Designing a minibinder against an ABM domain-containing protein

An arginine projects from a helix of the target, an ABM domain-containing protein from Rhodospirillales, offering both a charged tip for pairing and a long hydrocarbon stem for packing. An 84-residue minibinder meets this surface with two helices and a loop. All structures and changes in binding described here come from prediction, not measurement.

Target sequence: MVTEFADILVKPGMEQDFIAGAQKSKPLFLASKGCHGMSVQRLVEEPTRFVLLVQWESVAAHEAFRATEAFTQWRANVSACFEKPPQVWHGEVVI

Starting binder: MKFEDLPKLAQEAILNIKKYAIKYRKEGRAEELKTFLEIMIEDGGIDKDKEVLEIAKDVLKDAVKEGSEEDRKKFEEVFEKYGN

Modelled complex:
Amino acid sequence: MVTEFADILVKPGMEQDFIAGAQKSKPLFLASKGCHGMSVQRLVEEPTRFVLLVQWESVAAHEAFRATEAFTQWRANVSACFEKPPQVWHGEVVI
Amino acid sequence: MKFEDLPKLAQEAILNIKKYAIKYRKEGRAEELKTFLEIMIEDGGIDKDKEVLEIAKDVLKDAVKEGSEEDRKKFEEVFEKYGN
Repeated sequence: MVTEFADILVKPGMEQDFIAGAQKSKPLFLASKGCHGMSVQRLVEEPTRFVLLVQWESVAAHEAFRATEAFTQWRANVSACFEKPPQVWHGEVVI
Repeated sequence: MKFEDLPKLAQEAILNIKKYAIKYRKEGRAEELKTFLEIMIEDGGIDKDKEVLEIAKDVLKDAVKEGSEEDRKKFEEVFEKYGN
């Protein structure tokens, strides 16, 4: 099990459009093979910045998702809101 | 190298991008088409290999071939950013 983190900076004024697009996209993640959960958090200190948190069985499961139509749909739902390309990394629970 | 020589996952990703680019074209959303392509090219690492970039450009060109001049202009602007 790993957690995908995506740092998503949204264009000022497009925050609600991003939230709506992310909400519409949540089923696409949850239906994906090896996905165990998906959420998006808005930074309290920086309201135009969001973190996508996805629980994957493995990094390979996440990488396979990126080749699916579901991933392309997810990006189509939100990419107009992005100020810049997201930065993505993976973590695993140690405590 | 040709499109068919790419890994199967890369072929599928490029075809998915094409499908959605066609959707933006048919809906008259040229600025969103440009942004979508830019994000997908960088996110997929297509911009890191010039040979892959040229293959992707050739395949994705079909998405705008029956579009407006604005659609084609936005398409060209994307690929000028990343390559030749």

That arginine is target Arg75, and both it and target Arg66 form salt bridges with binder Asp43. The binder's first helix lies along target Ala67, Glu69, Thr72, Gln73 and Ala76, while its second reaches from target Phe71 to Pro85. Every mutation is made in the binder, on the best design so far.

The first mutant carries p.Tyr20Arg, in the first helix. The tyrosine rests against target Glu69, Thr72, Gln73 and Ala76 and hydrogen-bonds to Gln73. The mutant is inferior by the score. It has no reliable modelled placement, perhaps because a flexible, charged chain cannot replace a flat ring.

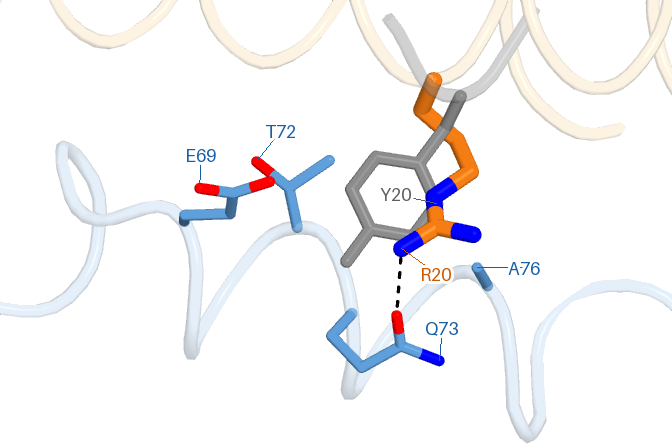
The p.Tyr20Arg mutation, with the old side chain gray, the new one orange, and target Glu69, Thr72, Gln73 and Ala76 blue. In every panel, a dashed line is a polar contact in that particular model; a bond that most other predictions lack is treated as absent in the text.

In the second helix, p.Phe36Ser removes a ring that covers target Thr72 and Ala76. The score is about unchanged, and the mutation is not kept. The binder docks differently, with serine just grazing target Lys11 and Ala80, so the tie need not mean that the original arrangement can spare the ring.

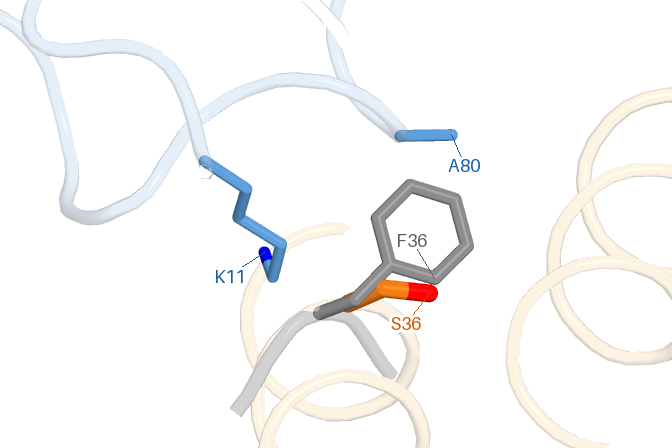
The p.Phe36Ser mutation near target Lys11 and Ala80, with the old binder laid onto the new pose.

The mutation p.Tyr20Phe removes only the hydroxyl from the tyrosine that hydrogen-bonds to target Gln73. It is computed to be favorable and is carried forward. The ring still contacts target Thr72, Gln73 and Ala76, though the hydrogen bond and the Glu69 contact go. Binder Tyr24 also loses its bond to target Ala76, and binder Ile39 its contact with target Pro85. The ring seems to matter more than the hydroxyl, which may cost more to strip of water than its bond repays.

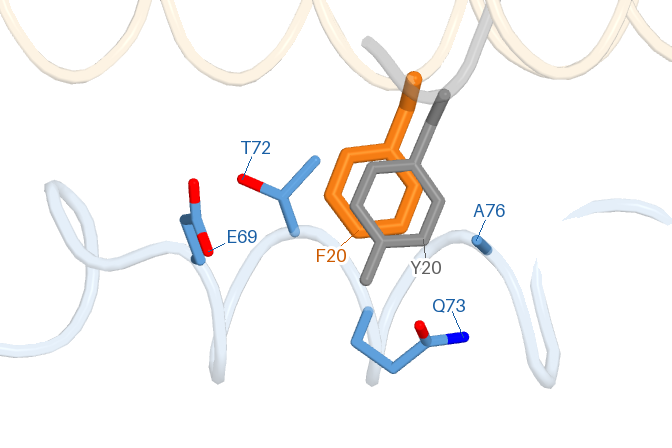
The p.Tyr20Phe mutation beside target Glu69, Thr72, Gln73 and Ala76.

One turn along, p.Tyr24Phe makes the same change to a tyrosine that now only brushes target Ala76. This mutant is superior by the score and becomes the best design so far. Phe24 settles against that alanine, binder Phe36 gains contact with target Arg75, and binder Ile39 regains target Pro85. A wholly nonpolar ring probably suits the alanine's methyl group better.

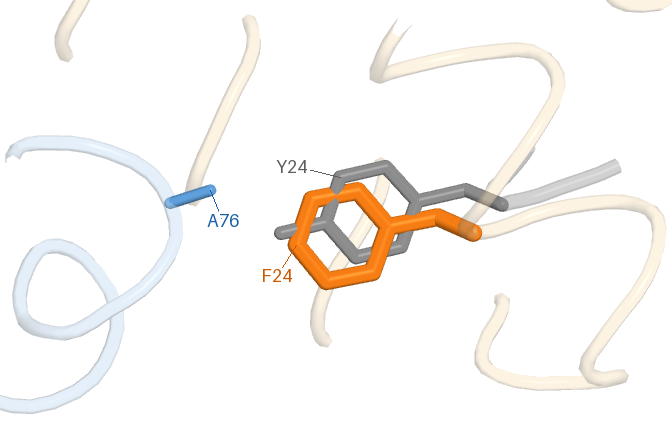
The p.Tyr24Phe mutation beside target Ala76.

In the second helix, p.Met40Ile replaces a methionine lying against target Phe71 and Arg75. The change is computed to be strongly unfavorable, and no convincing complex emerges. Both residues are hydrophobic, so shape is the likely issue: isoleucine branches near the backbone and lacks methionine's flexible reach.

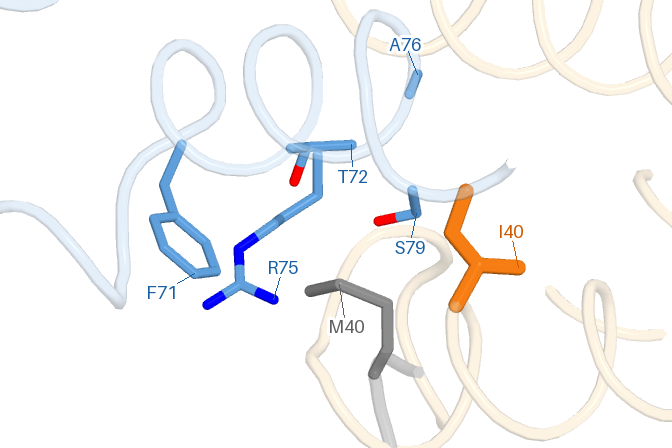
The p.Met40Ile mutation with target Phe71, Arg75 and their neighbors.

The mutation p.Leu9Asn puts an amide in place of a first-helix leucine that touches target Ala67. It is computed to be roughly neutral, and leucine stays. Asparagine makes the same contact, suggesting that this position does not require a hydrophobic residue.

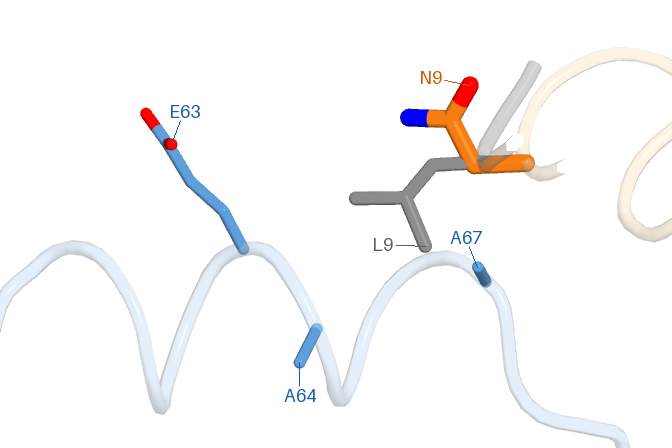
The p.Leu9Asn mutation near target Glu63, Ala64 and Ala67.

With p.Asp49Ser, a negative charge leaves a loop position that has no lasting contact with the target. The mutant is superior by the score, and serine is retained. It makes no steady contact either, but binder Asp43 gains a backbone hydrogen bond with target Arg75. The benefit may be indirect, through the way the loop sits.

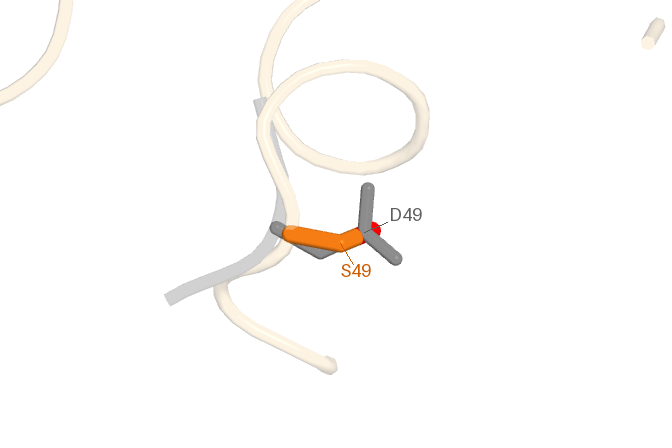
The p.Asp49Ser mutation, with no target residue close enough to draw.

Nearby, p.Asp47His replaces another loop aspartate without a steady target partner. This change is computed to be unfavorable. Histidine finds no partner either, and the new backbone bond between binder Asp43 and target Arg75 disappears. Loop geometry, more than net charge, plausibly explains both loop results.

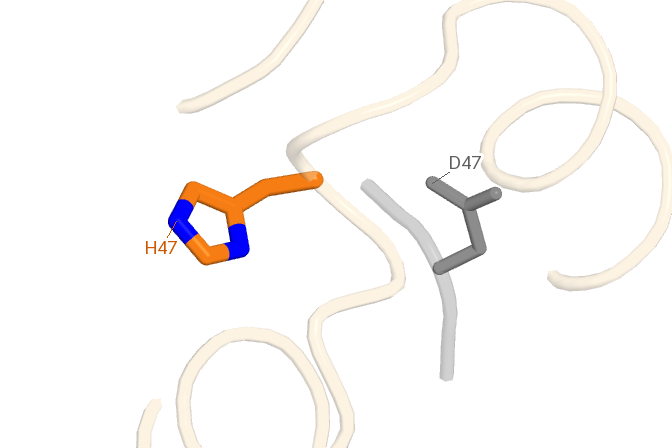
The p.Asp47His mutation, with the old binder laid onto the new pose and no target residue nearby.

In the second helix, p.Glu32Val alters a glutamate that only skims target Ala80. By the score, the mutant is far inferior. Valine skims the same residue, so the contacts do not explain the result.

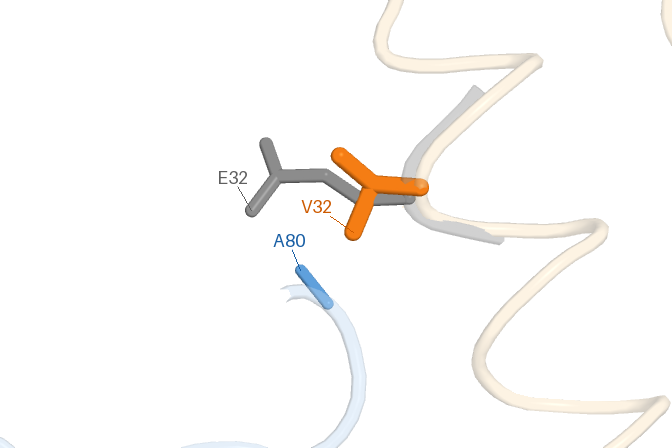
The p.Glu32Val mutation beside target Ala80.

The mutation p.Phe20Asn replaces a ring that, in the best design so far, spans target Glu69, Thr72, Gln73 and Ala76. It is computed to be highly unfavorable. Asparagine reaches only Thr72 and Ala76, and binder Asn16 loses its hydrogen bonds to the backbone of target Ala67 and Thr68. As the arginine mutant also suggests, an aromatic ring here may seat the first helix.

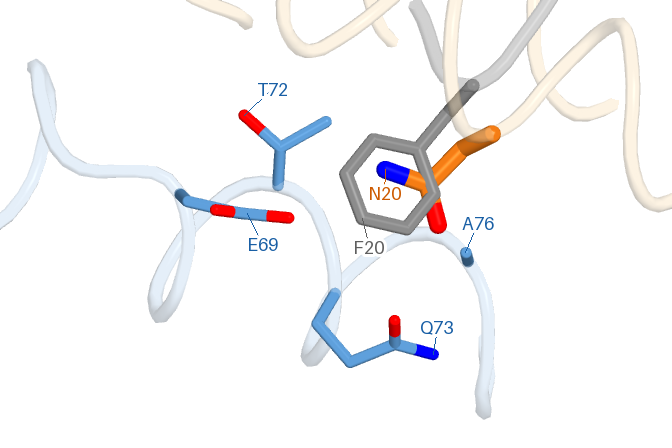
The p.Phe20Asn mutation with target Glu69, Thr72, Gln73 and Ala76.

With p.Phe36Val, a smaller hydrophobic group replaces the ring now lying across target Thr72, Arg75 and Ala76. This mutant is greatly inferior by the score. Its position on the target is uncertain, probably because valine cannot span the same patch.

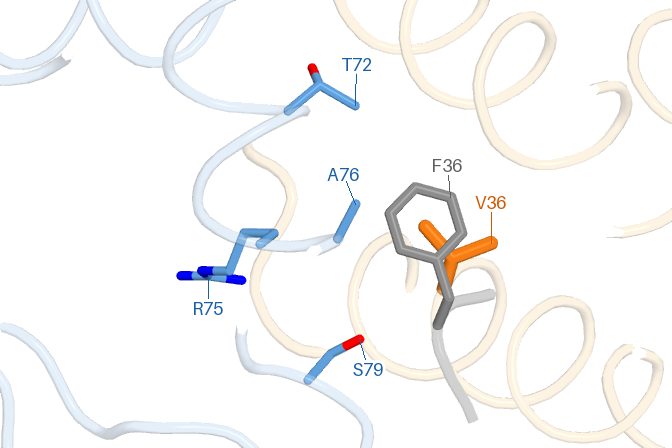
The p.Phe36Val mutant laid onto the earlier pose, with target Thr72, Arg75, Ala76 and Ser79.

In the first helix, p.Ile17Lys introduces a charge where isoleucine lightly touches target Thr72. The computed effect is very unfavorable, with no dependable docking. Isoleucine may mainly support the binder's own packing, which a partly buried lysine would disturb.

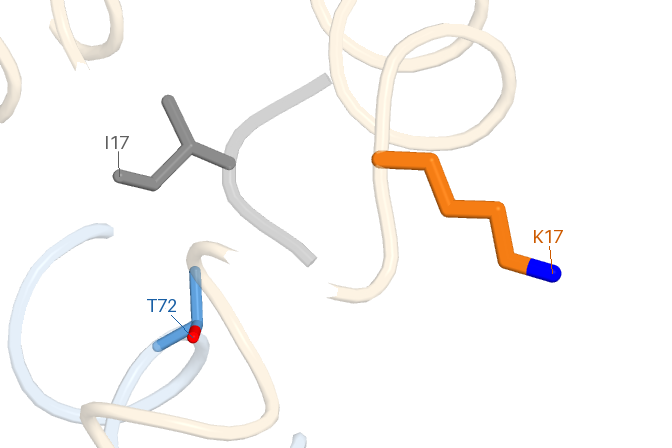
The p.Ile17Lys mutant laid onto the earlier pose, with target Thr72.

The mutation p.Phe36His offers a smaller, polar ring where phenylalanine meets target Thr72, Arg75 and Ala76. The result is far inferior by the score. No clear binding arrangement is predicted, which suggests that aromatic character alone is not enough.

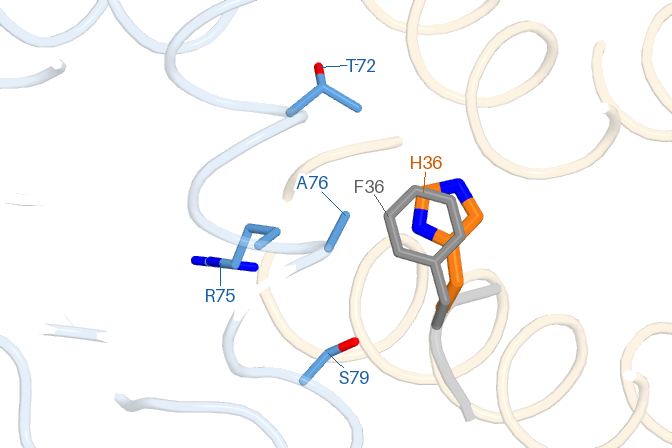
The p.Phe36His mutant laid onto the earlier pose, with target Thr72, Arg75, Ala76 and Ser79.

With p.Glu32Ala, the glutamate at the edge of target Ala80 is trimmed to a methyl group. This is computed to be unfavorable, and no steady contact remains. Since alanine suits helices, the loss may reflect a role for the charge, with valine's poor helix propensity adding to its larger penalty.

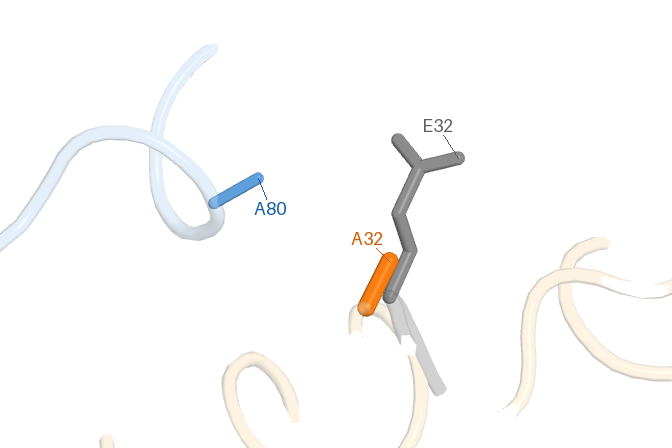
The p.Glu32Ala mutation near target Ala80.

In the first helix, p.Lys19Glu reverses the charge of a lysine that lies against target Glu69 and forms a salt bridge with it. The mutant is markedly inferior by the score. The new glutamate has no stable partner and the binder shifts, as might be expected when attraction becomes repulsion.

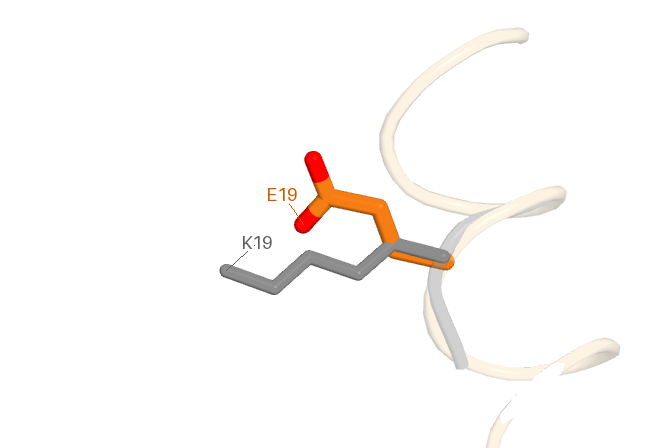
The p.Lys19Glu mutation, with the old binder laid onto the new pose and no target residue nearby.

The mutation p.Phe36Trp enlarges the ring that sits on target Thr72, Arg75 and Ala76. It is computed to be strongly unfavorable, and the binder cannot be placed with confidence. Tryptophan is probably too bulky. This docking arrangement seems fitted to phenylalanine, since serine ties only in an earlier design and by docking differently.

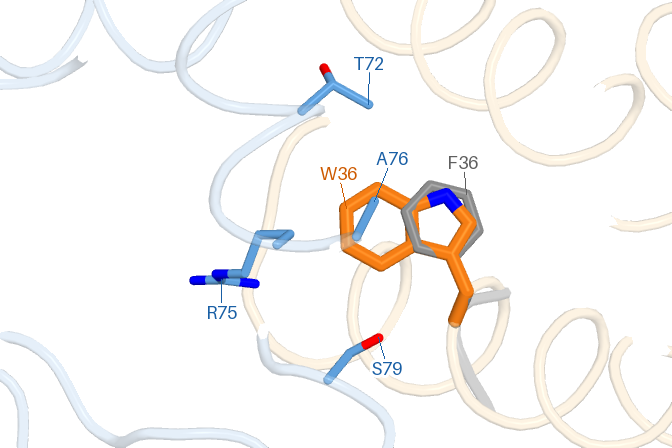
The p.Phe36Trp mutant laid onto the earlier pose, with target Thr72, Arg75, Ala76 and Ser79.

In the second helix, p.Thr35Asn changes a threonine resting on target Ala80. By the score, it is much inferior. Asparagine holds no steady contact, and the binder sits differently. Threonine's methyl group may provide a small nonpolar fit that an amide cannot.

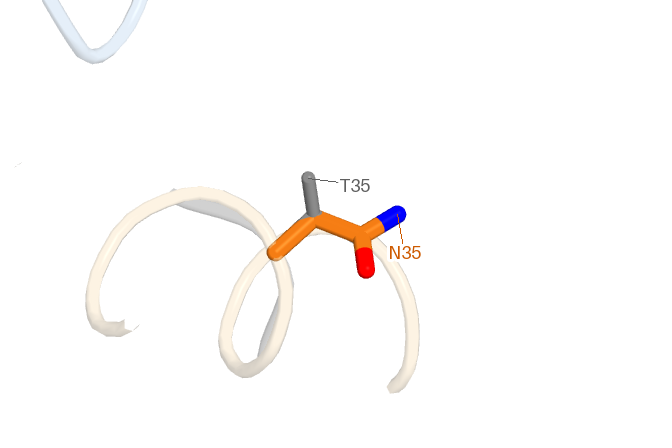
The p.Thr35Asn mutation, with the old binder laid onto the new pose and no target residue nearby.

A turn further on, p.Ile39Ser replaces an isoleucine nestled among target Arg75, Ser79, Phe82 and Pro85. The change is computed to be very unfavorable. No trustworthy complex is found, likely because a small, polar serine leaves this largely nonpolar patch unfilled.

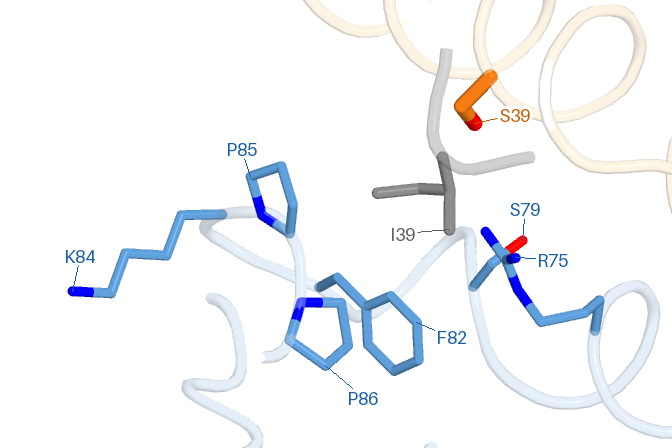
The p.Ile39Ser mutation with target Arg75, Ser79, Phe82, Pro85 and their neighbors.

The best design overall combines p.Tyr20Phe, p.Tyr24Phe and p.Asp49Ser. It is far superior to the start by the score, and its interface is predicted with confidence.

Final binder: MKFEDLPKLAQEAILNIKKFAIKFRKEGRAEELKTFLEIMIEDGGIDKSKEVLEIAKDVLKDAVKEGSEEDRKKFEEVFEKYGN

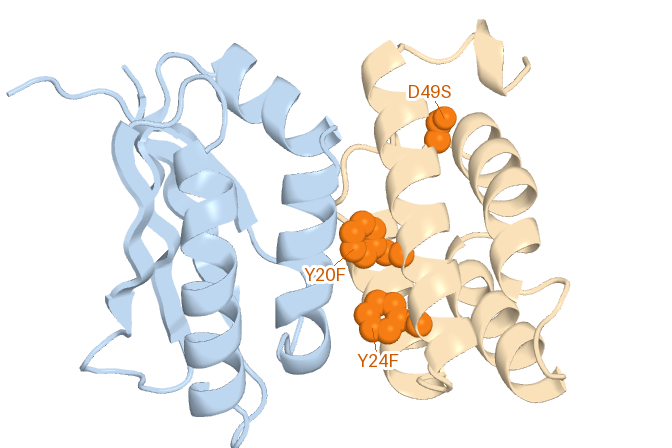
The final complex, with the target pale blue, the binder pale orange, and side chains that differ from the start as orange spheres.

The predictions favor a closely fitted nonpolar center: binder Phe20, Phe24 and Phe36 over the target helix from Thr72 to Ala76, flexible Met40 against target Phe71 and Arg75, and Ile39 beside target Phe82 and Pro85, with binder Thr35 on target Ala80. Around it, they favor matched polar groups: binder Asn16 bonding to the target backbone, positive Lys19 facing target Glu69, and negative Asp43 pairing with target Arg66 and Arg75.

Where the binder has little direct contact, they favor Ser49 and the original Ile17, Glu32 and Asp47. The changes to avoid, by these predictions, are losing the ring at binder position 20, resizing Phe36, branching at position 40, putting a small polar residue at position 39, and setting an acid opposite target Glu69.